A binder for the DUF2442 domain-containing protein from Pseudomonadota faced a mixed chemical problem: the site combined aromatic side chains, several carboxylates and loop backbone, so nonpolar packing had to coexist with charge pairing and hydrogen bonding. Every structure and binding outcome described here was computed rather than measured.

Target sequence: MYWDVKQVEVKDVHKLFVIFEDGKAGMFNLSPYLDFGVFKELQNNAYFKQVSIEHGAVTWPHGQDIAPETLYAETINQ

Starting 90-residue minibinder: MLEKVVKLLKIAQERRKNGEGSIKYRYEASKIISKEFNLSEKDARYLVASIFIQYSGAAEVLRENGIVSKEKEKLLKKFLEEVYKELYEN

Folding the sequences together gives this model.
Amino acid sequence: MYWDVKQVEVKDVHKLFVIFEDGKAGMFNLSPYLDFGVFKELQNNAYFKQVSIEHGAVTWPHGQDIAPETLYAETINQ
Amino acid sequence: MLEKVVKLLKIAQERRKNGEGSIKYRYEASKIISKEFNLSEKDARYLVASIFIQYSGAAEVLRENGIVSKEKEKLLKKFLEEVYKELYEN
């Protein structure tokens, strides 16, 4: 029901393992976004690894974020 | 508080369209909704997210889970429809 992100882990180059508050868990592939706007900075793997959670959303230090409902829809169940 | 919420969510929409971070504006709108309707910030974030995926049943979900009364559900439905119109129909 709620799309808030509970836990995020870097699993591979530009791939995140995500657990949502409703129990959905799986893999999200960031690669389709890497040429778009501020997401270009995430091509740097060391920076990509600095992912965290703020306000139920996946975020990075320089202001990149992914809306939790978007992440939810595009995360492939594991 | 409709005008302020709509203004923040329009900013969030435009920033997302331009490949920019947008969650902080949605969070600020959620705080306003939280205070106005006496909801947790998590529940207010749910209502905001529902607008962006165009899910009309979010207020009913809160009532079904015992979070809001039937009367508050009606107020929330009306408010969310007005926000939706401002974001998508103007």

In the starting model, binder Gly19 formed a backbone hydrogen bond with target Val38, and the backbones of binder Ser22 and Ile23 bonded to target Asp65. The binder's second helix reached target His55 and Glu69, while its third helix lay against target Met1, Tyr2, Trp3 and Asp4. All edits were made in the binder, and each mutant was compared with the parent sequence, meaning the best design up to that point.

Modelling indicated that Glu20Ala + Gly21Arg + Tyr27Trp weakened the interface. In the binder loop, Glu20 had grazed target Val38, and Gly21 had grazed target Val38, Gly63 and Asp65, while Tyr27 in helix 2 had rested on target His55. The mutant could not be placed reliably on the target, and no single edit could be blamed.

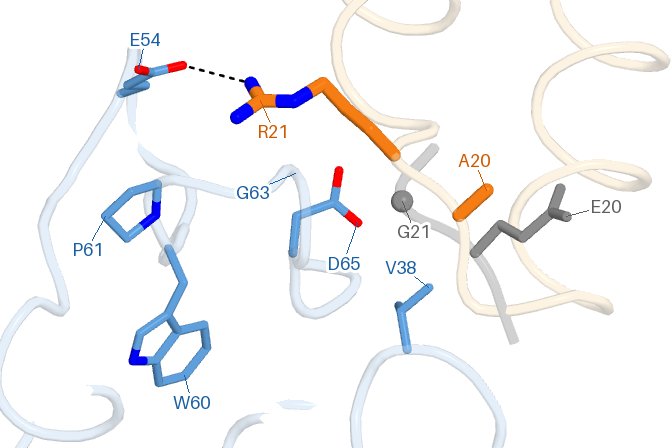
Gly21Arg and Glu20Ala near target Val38, Gly63 and Asp65, with old side chains gray, new ones orange and target residues blue. These views use one predicted model apiece and draw its polar contacts as dashes; the description keeps to bonds found in a majority of the models.

The Lys42His mutation severely compromised predicted affinity. Lys42, in helix 3, had lain against target Tyr2, and with histidine no dependable binding arrangement emerged. A shorter, mostly neutral ring may have been a poor substitute for the long, charged lysine.

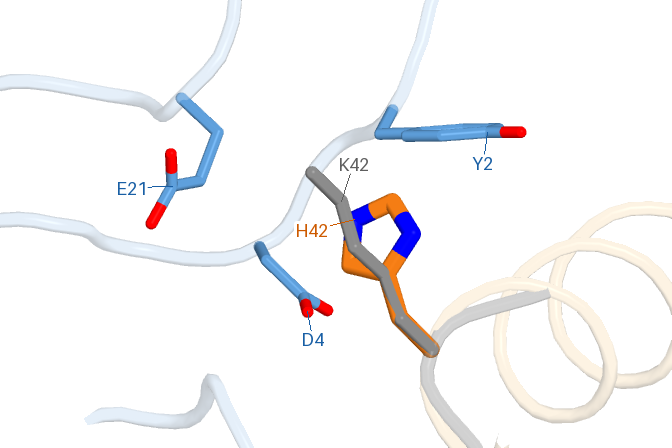
Lys42His, superimposed on the earlier pose, with target Tyr2, Asp4 and Glu21.

Adding Tyr46Arg was expected to make binding much weaker. The helix 3 tyrosine had covered target Met1, Tyr2 and Trp3, whereas the arginine mutant had no well-defined position on the target. A long cation probably suited this largely nonpolar segment poorly.

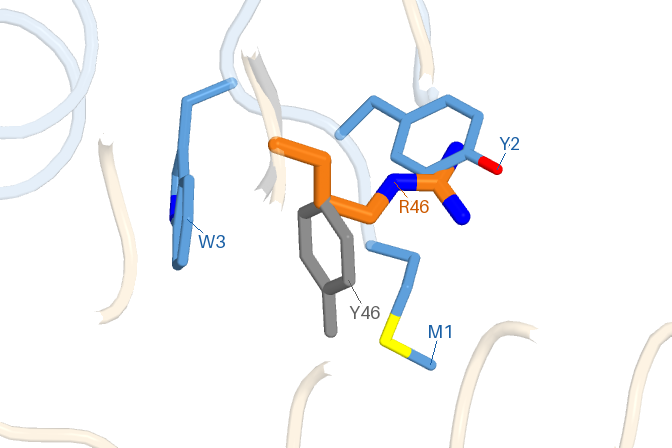
Tyr46Arg, superimposed on the earlier pose, with target Met1, Tyr2 and Trp3.

With Ile53Ala, the binder was predicted to bind better. Alanine kept the helix 3 contacts with target Trp3 and Glu69, and new packing appeared elsewhere: binder Asp43 against target Tyr2, and binder Ser50 and Tyr55 against target Trp3. Removing a branched side chain may have let the helix settle closer. This mutant became the parent sequence.

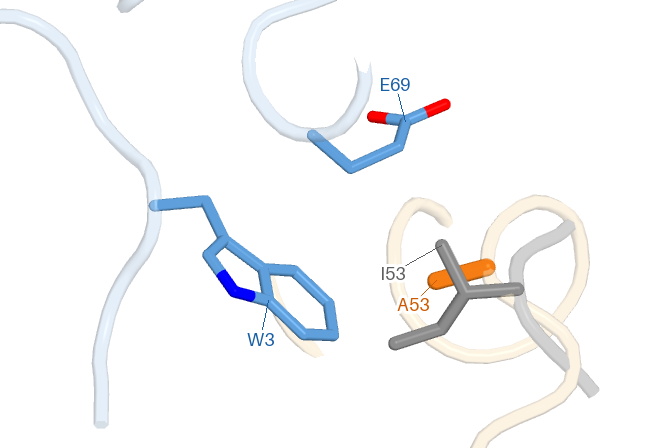
Ile53Ala beside target Trp3 and Glu69.

Following Lys42Tyr, computed affinity decreased sharply relative to the parent sequence. Lys42 by then touched target Tyr2 and formed a salt bridge with target Glu21. Tyrosine instead contacted target Tyr2 and Trp3, hydrogen bonding to the latter, and the binder adopted a different pose. Together with the histidine result, this suggested that a flexible cation fitted here better than a ring.

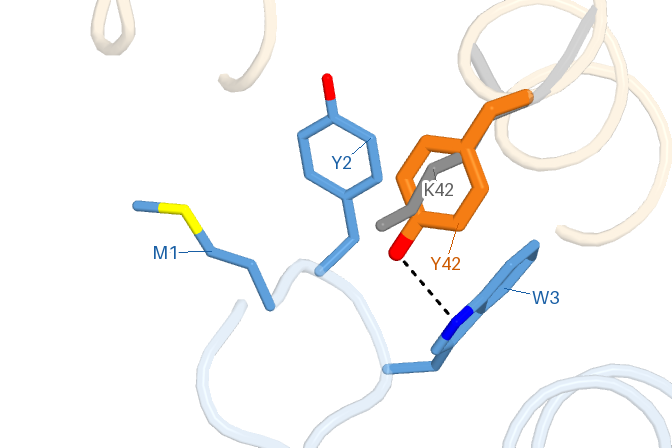
Lys42Tyr with target Met1, Tyr2 and Trp3, the old binder superimposed on the new pose.

According to the model, Arg26Tyr weakened the interface. A salt bridge from helix 2 to target Glu69 became a hydrogen bond from a neutral side chain. Binder Phe52 gained contact with the same glutamate, but this apparently did not repay the lost charge pairing.

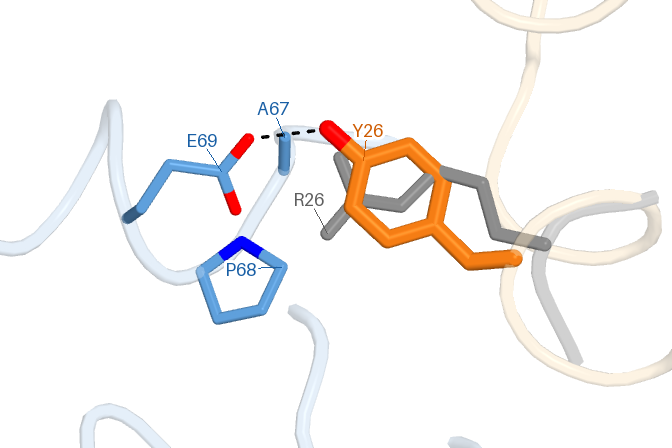
Arg26Tyr near target Ala67, Pro68 and Glu69.

The Ser22Gln mutation boosted predicted affinity and was carried forward. Both residues bonded to target Asp65 through the backbone of the binder loop, an interaction that needs no particular side chain. The unchanged contacts did not explain the gain.

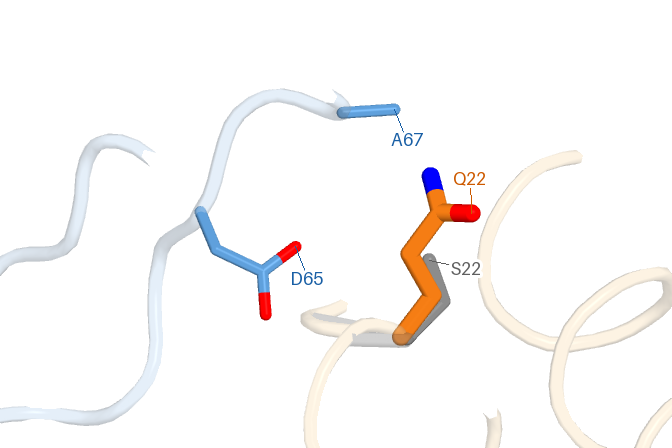
Ser22Gln beside target Asp65 and Ala67.

Introducing Arg16His + Arg45Tyr + Leu62Phe was predicted to make binding far weaker. Arg16 in helix 1 had paired with target Glu69 and bonded to target Thr70. Arg45 in helix 3 had formed a salt bridge with target Asp4 and held target His55 by packing and a hydrogen bond to its backbone. Leu62 in helix 4 had only brushed target Tyr2. No reliable complex was obtained, plausibly because ion pairs were removed, although the edits were not separated.

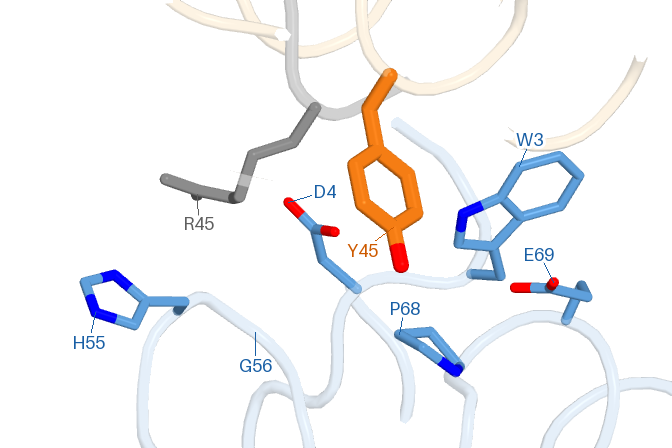
Arg45Tyr among target Trp3, Asp4, His55 and Gly56.

When Arg16Glu + Tyr46Asn + Lys74Glu was introduced, the binder was expected to bind better. Glu16 gave up the arginine's bonds to target Glu69 and Thr70 and made only marginal contact, while position 74 in helix 5 had no persistent contact in either form. Asn46 still packed against target Tyr2 and Trp3 and added hydrogen bonds to the backbone of target Met1 and Trp3. Binder Phe52 also met target Glu69, and binder Tyr55 met target Met1. A short amide is well suited to exposed backbone and may have contributed, but its effect was not isolated. All three edits entered the parent sequence.

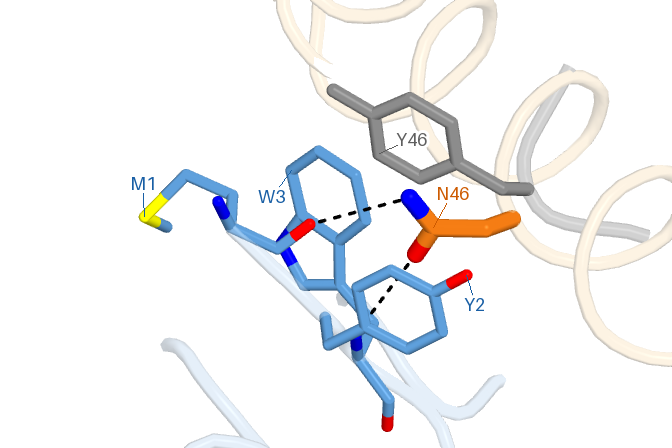
Tyr46Asn alongside target Met1, Tyr2 and Trp3.

After Gly21His + Ile23Arg + Arg45Thr, modelled affinity fell far below that of the parent sequence. Gly21 had made only glancing contacts, but Ile23 in helix 2 had nestled against target His55, Ala57 and Asp65, and Arg45 had engaged target Asp4 and His55. The mutant's placement was uncertain; losing either the nonpolar packing or the salt bridge could have been responsible.

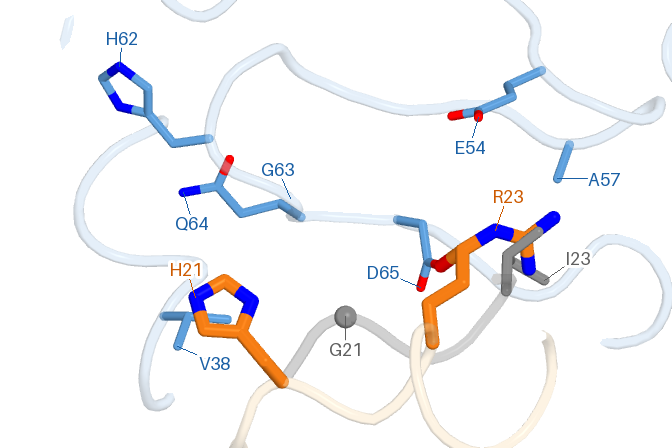
Ile23Arg and Gly21His near target Val38, Ala57, Gly63 and Asp65.

The model indicated that Ile23Ser + Ala49Met + Ala53Pro greatly weakened the interface. Both alanines had faced target Trp3 from helix 3, and no trustworthy pose remained to show new contacts. Serine removed nonpolar bulk, methionine may have crowded the tryptophan, and proline tends to disrupt helices, so any of the three could have contributed.

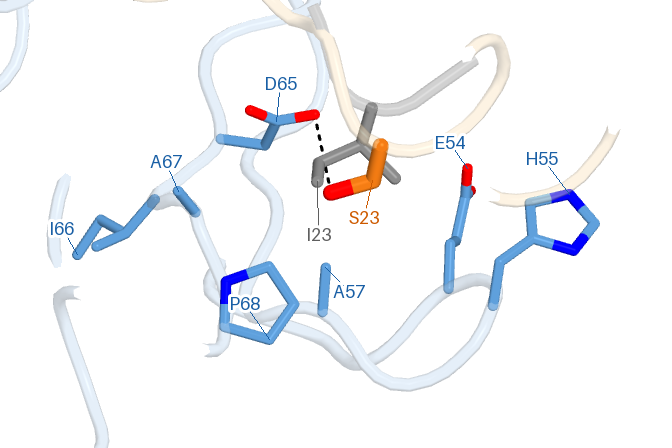
Ile23Ser with target His55, Ala57 and Asp65.

The Glu20Phe + Arg45Asp + Ala53Gln combination severely compromised computed affinity. Its bound geometry could not be established. Aspartate put a negative charge where arginine had paired with target Asp4, making repulsion a reasonable suspicion. However, the larger residue at position 53 and the aromatic ring at the peripheral position 20 could not be excluded.

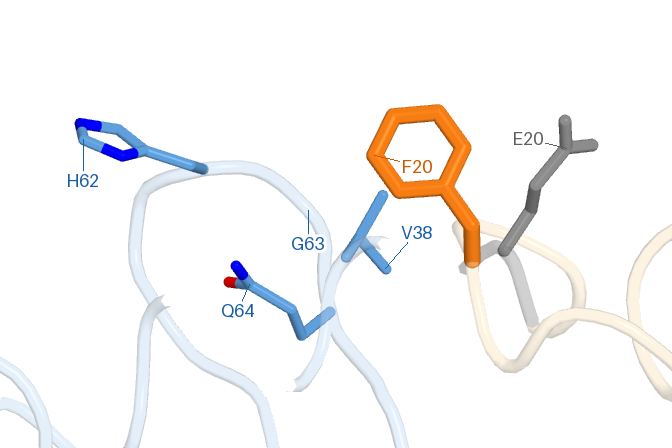
Glu20Phe near target Val38, His62, Gly63 and Gln64.

Adding Gln22Val + Ile23Thr + Asn46Tyr was expected to make binding much weaker. Binder positions 22 and 23 kept their backbone bonds to target Asp65, and Thr23 retained the packing partners of isoleucine while adding a hydrogen bond to that aspartate. Restoring Tyr46 removed the bonds to the backbone of target Met1 and Trp3, and binder Phe52 left target Glu69. This was consistent with a role for Asn46, without proving it.

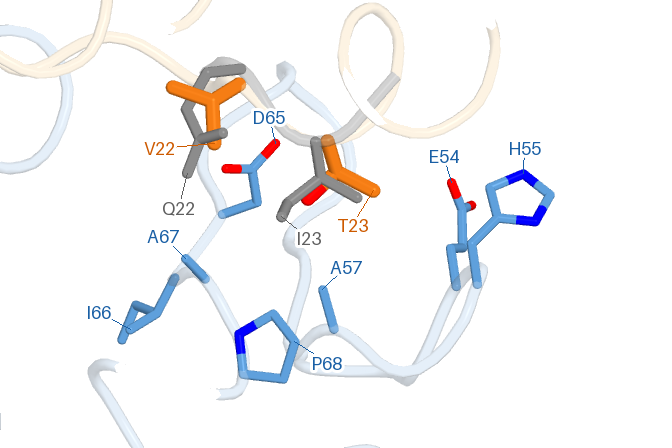
Ile23Thr and Gln22Val beside target His55, Ala57, Asp65 and Ala67.

With Lys17Gly, the binder was predicted to bind about equally well. This helix 1 position only skimmed target Phe36 before and after, so the lysine side chain probably contributed little. The edit was not retained.

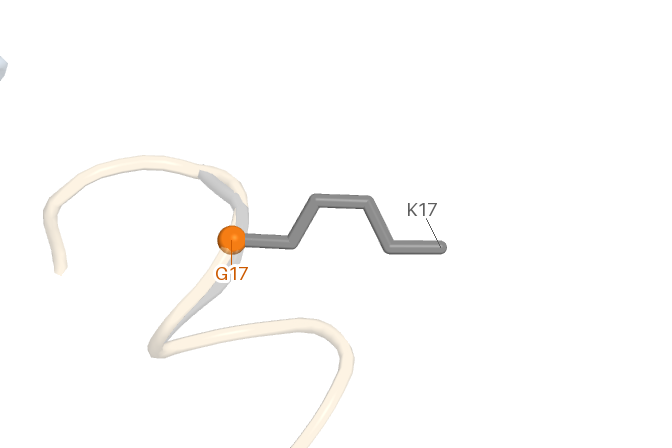
Lys17Gly, with no target residue near enough to be drawn.

Following Ile23Ala, predicted affinity decreased steeply from that of the parent sequence. Alanine preserved the backbone bond and packing with target Asp65 but no longer reached target His55 or Ala57. A new hydrogen bond from binder Gln22 to target Asp65 did not compensate. Because this edit stood alone, it gave the clearest indication that the nonpolar bulk of Ile23 mattered.

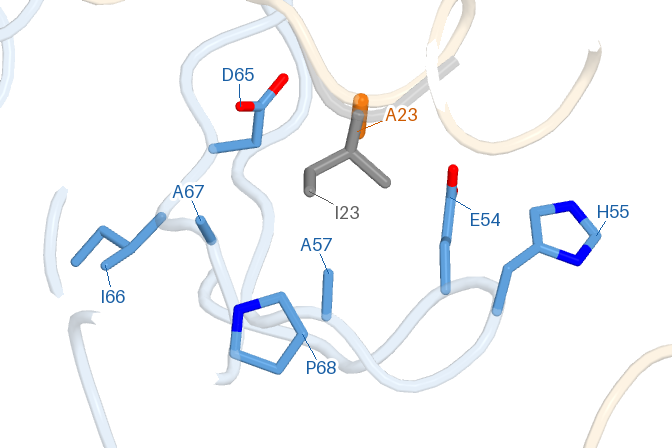
Ile23Ala facing target His55, Ala57 and Asp65.

In the model, Lys24His weakened the interface. Neither residue at this helix 2 position made lasting contact with the target, yet the neighbouring binder Ile23 lost its packing against target His55. The effect may therefore have been indirect, through the positioning of the helix.

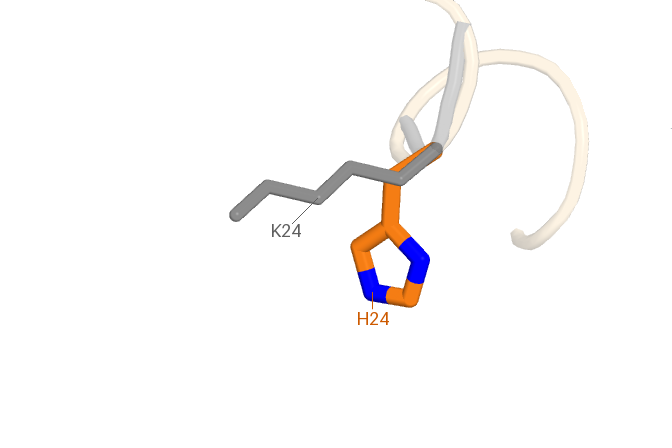
Lys24His, with no target residue within drawing range.

The Gly19Gln + Arg26Tyr + Ala49Tyr combination greatly compromised predicted affinity. Gln19 exchanged the loop's backbone bond with target Val38 for contact with target Phe36, and Tyr26 again replaced the salt bridge to target Glu69 with a hydrogen bond. Tyr49 reached target Trp3, Asp4 and Pro68 and bonded to target Asp4 and the His55 backbone. Meanwhile, binder Ile23 lost target His55, binder Asn46 lost its bond to target Met1, and binder Ala53 lost target Glu69. The large ring may have gained its contacts by displacing others, though the accompanying edits confounded that reading.

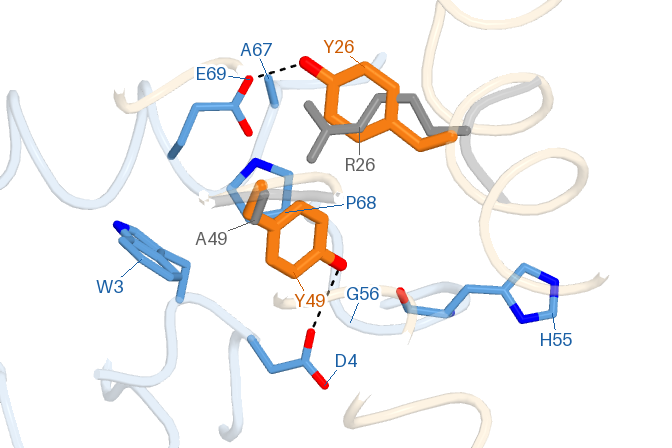
Ala49Tyr and Arg26Tyr among target Trp3, Asp4, His55, Pro68 and Glu69.

Introducing Ser50Phe was predicted to make binding far weaker. Phenylalanine touched target Trp3 from helix 3, as serine had, but packing was lost between binder Asn46 and target Trp3, binder Phe52 and target Glu69, and binder Tyr55 and target Met1. The added bulk probably kept the helix from seating closely.

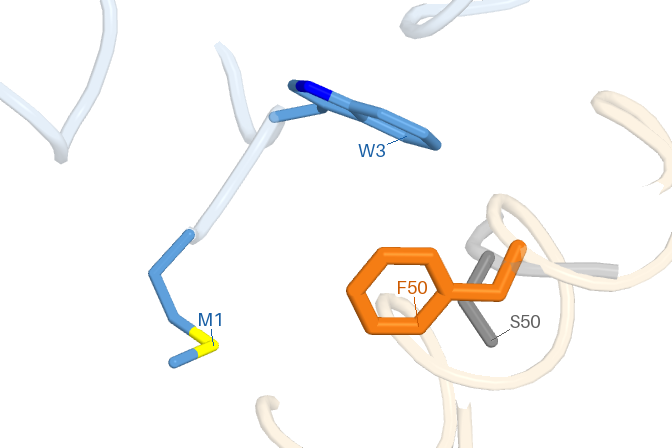
Ser50Phe beside target Met1 and Trp3.

With Gln22Arg + Ile23Tyr + Tyr27Gln, the binder was expected to bind much worse. The replaced residues had together engaged target Asp65, Ala57 and His55, and the mutant yielded no credible bound arrangement. Tyrosine may have fitted the isoleucine's space poorly, or the ring at position 27 may have been missed, but the individual effects were unresolved.

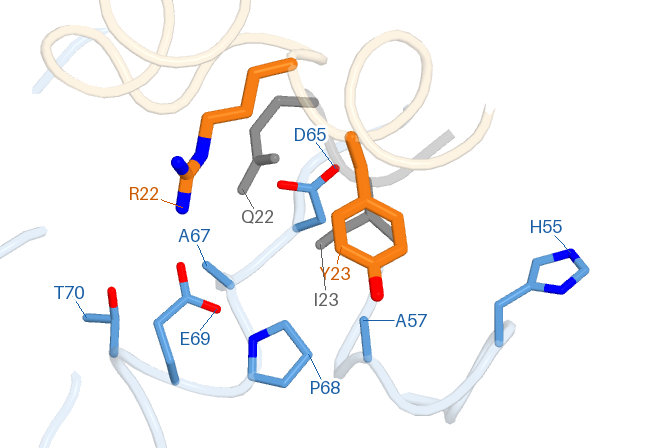
Ile23Tyr and Gln22Arg near target His55, Ala57, Asp65 and Ala67.

The best design overall carried Arg16Glu + Ser22Gln + Tyr46Asn + Ile53Ala + Lys74Glu. It was predicted to bind far better than the starting design, and its interface was modelled with confidence.

Final sequence: MLEKVVKLLKIAQEREKNGEGQIKYRYEASKIISKEFNLSEKDARNLVASIFAQYSGAAEVLRENGIVSKEKEELLKKFLEEVYKELYEN

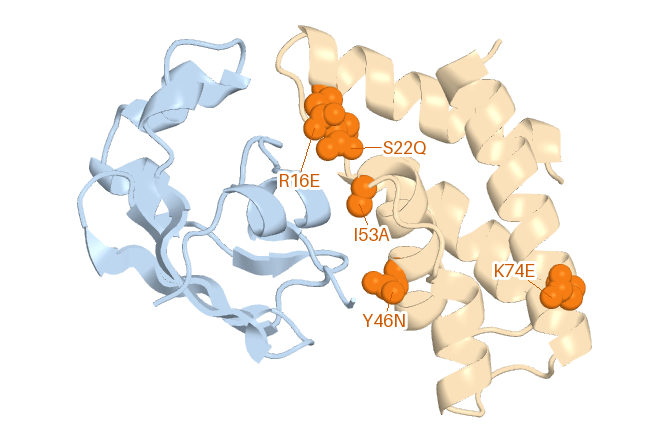
The whole final complex, with the target pale blue, the binder pale orange and side chains that differ from the start as orange spheres.

The predictions favored a binder whose third helix presented small side chains to target Trp3, namely Ala49, Ser50 and Ala53. They also favored Asn46 bonding to the target's N-terminal backbone, although that amide was only assessed alongside other edits. Binder position 23 called for more bulk, with a branched nonpolar isoleucine against target His55 and Ala57, and binder Tyr27 also rested on that histidine. The backbone of binder Gly19, Gln22 and Ile23 held target Val38 and Asp65. Long cations were preferred at binder Arg26, Lys42 and, on evidence from combined edits only, Arg45, opposite target Glu69, Glu21 and Asp4, respectively. The models argued against replacing those cations, shrinking Ile23, putting arginine at position 46 or histidine at position 24, and crowding target Trp3 with large rings, even where a new side chain made contacts of its own.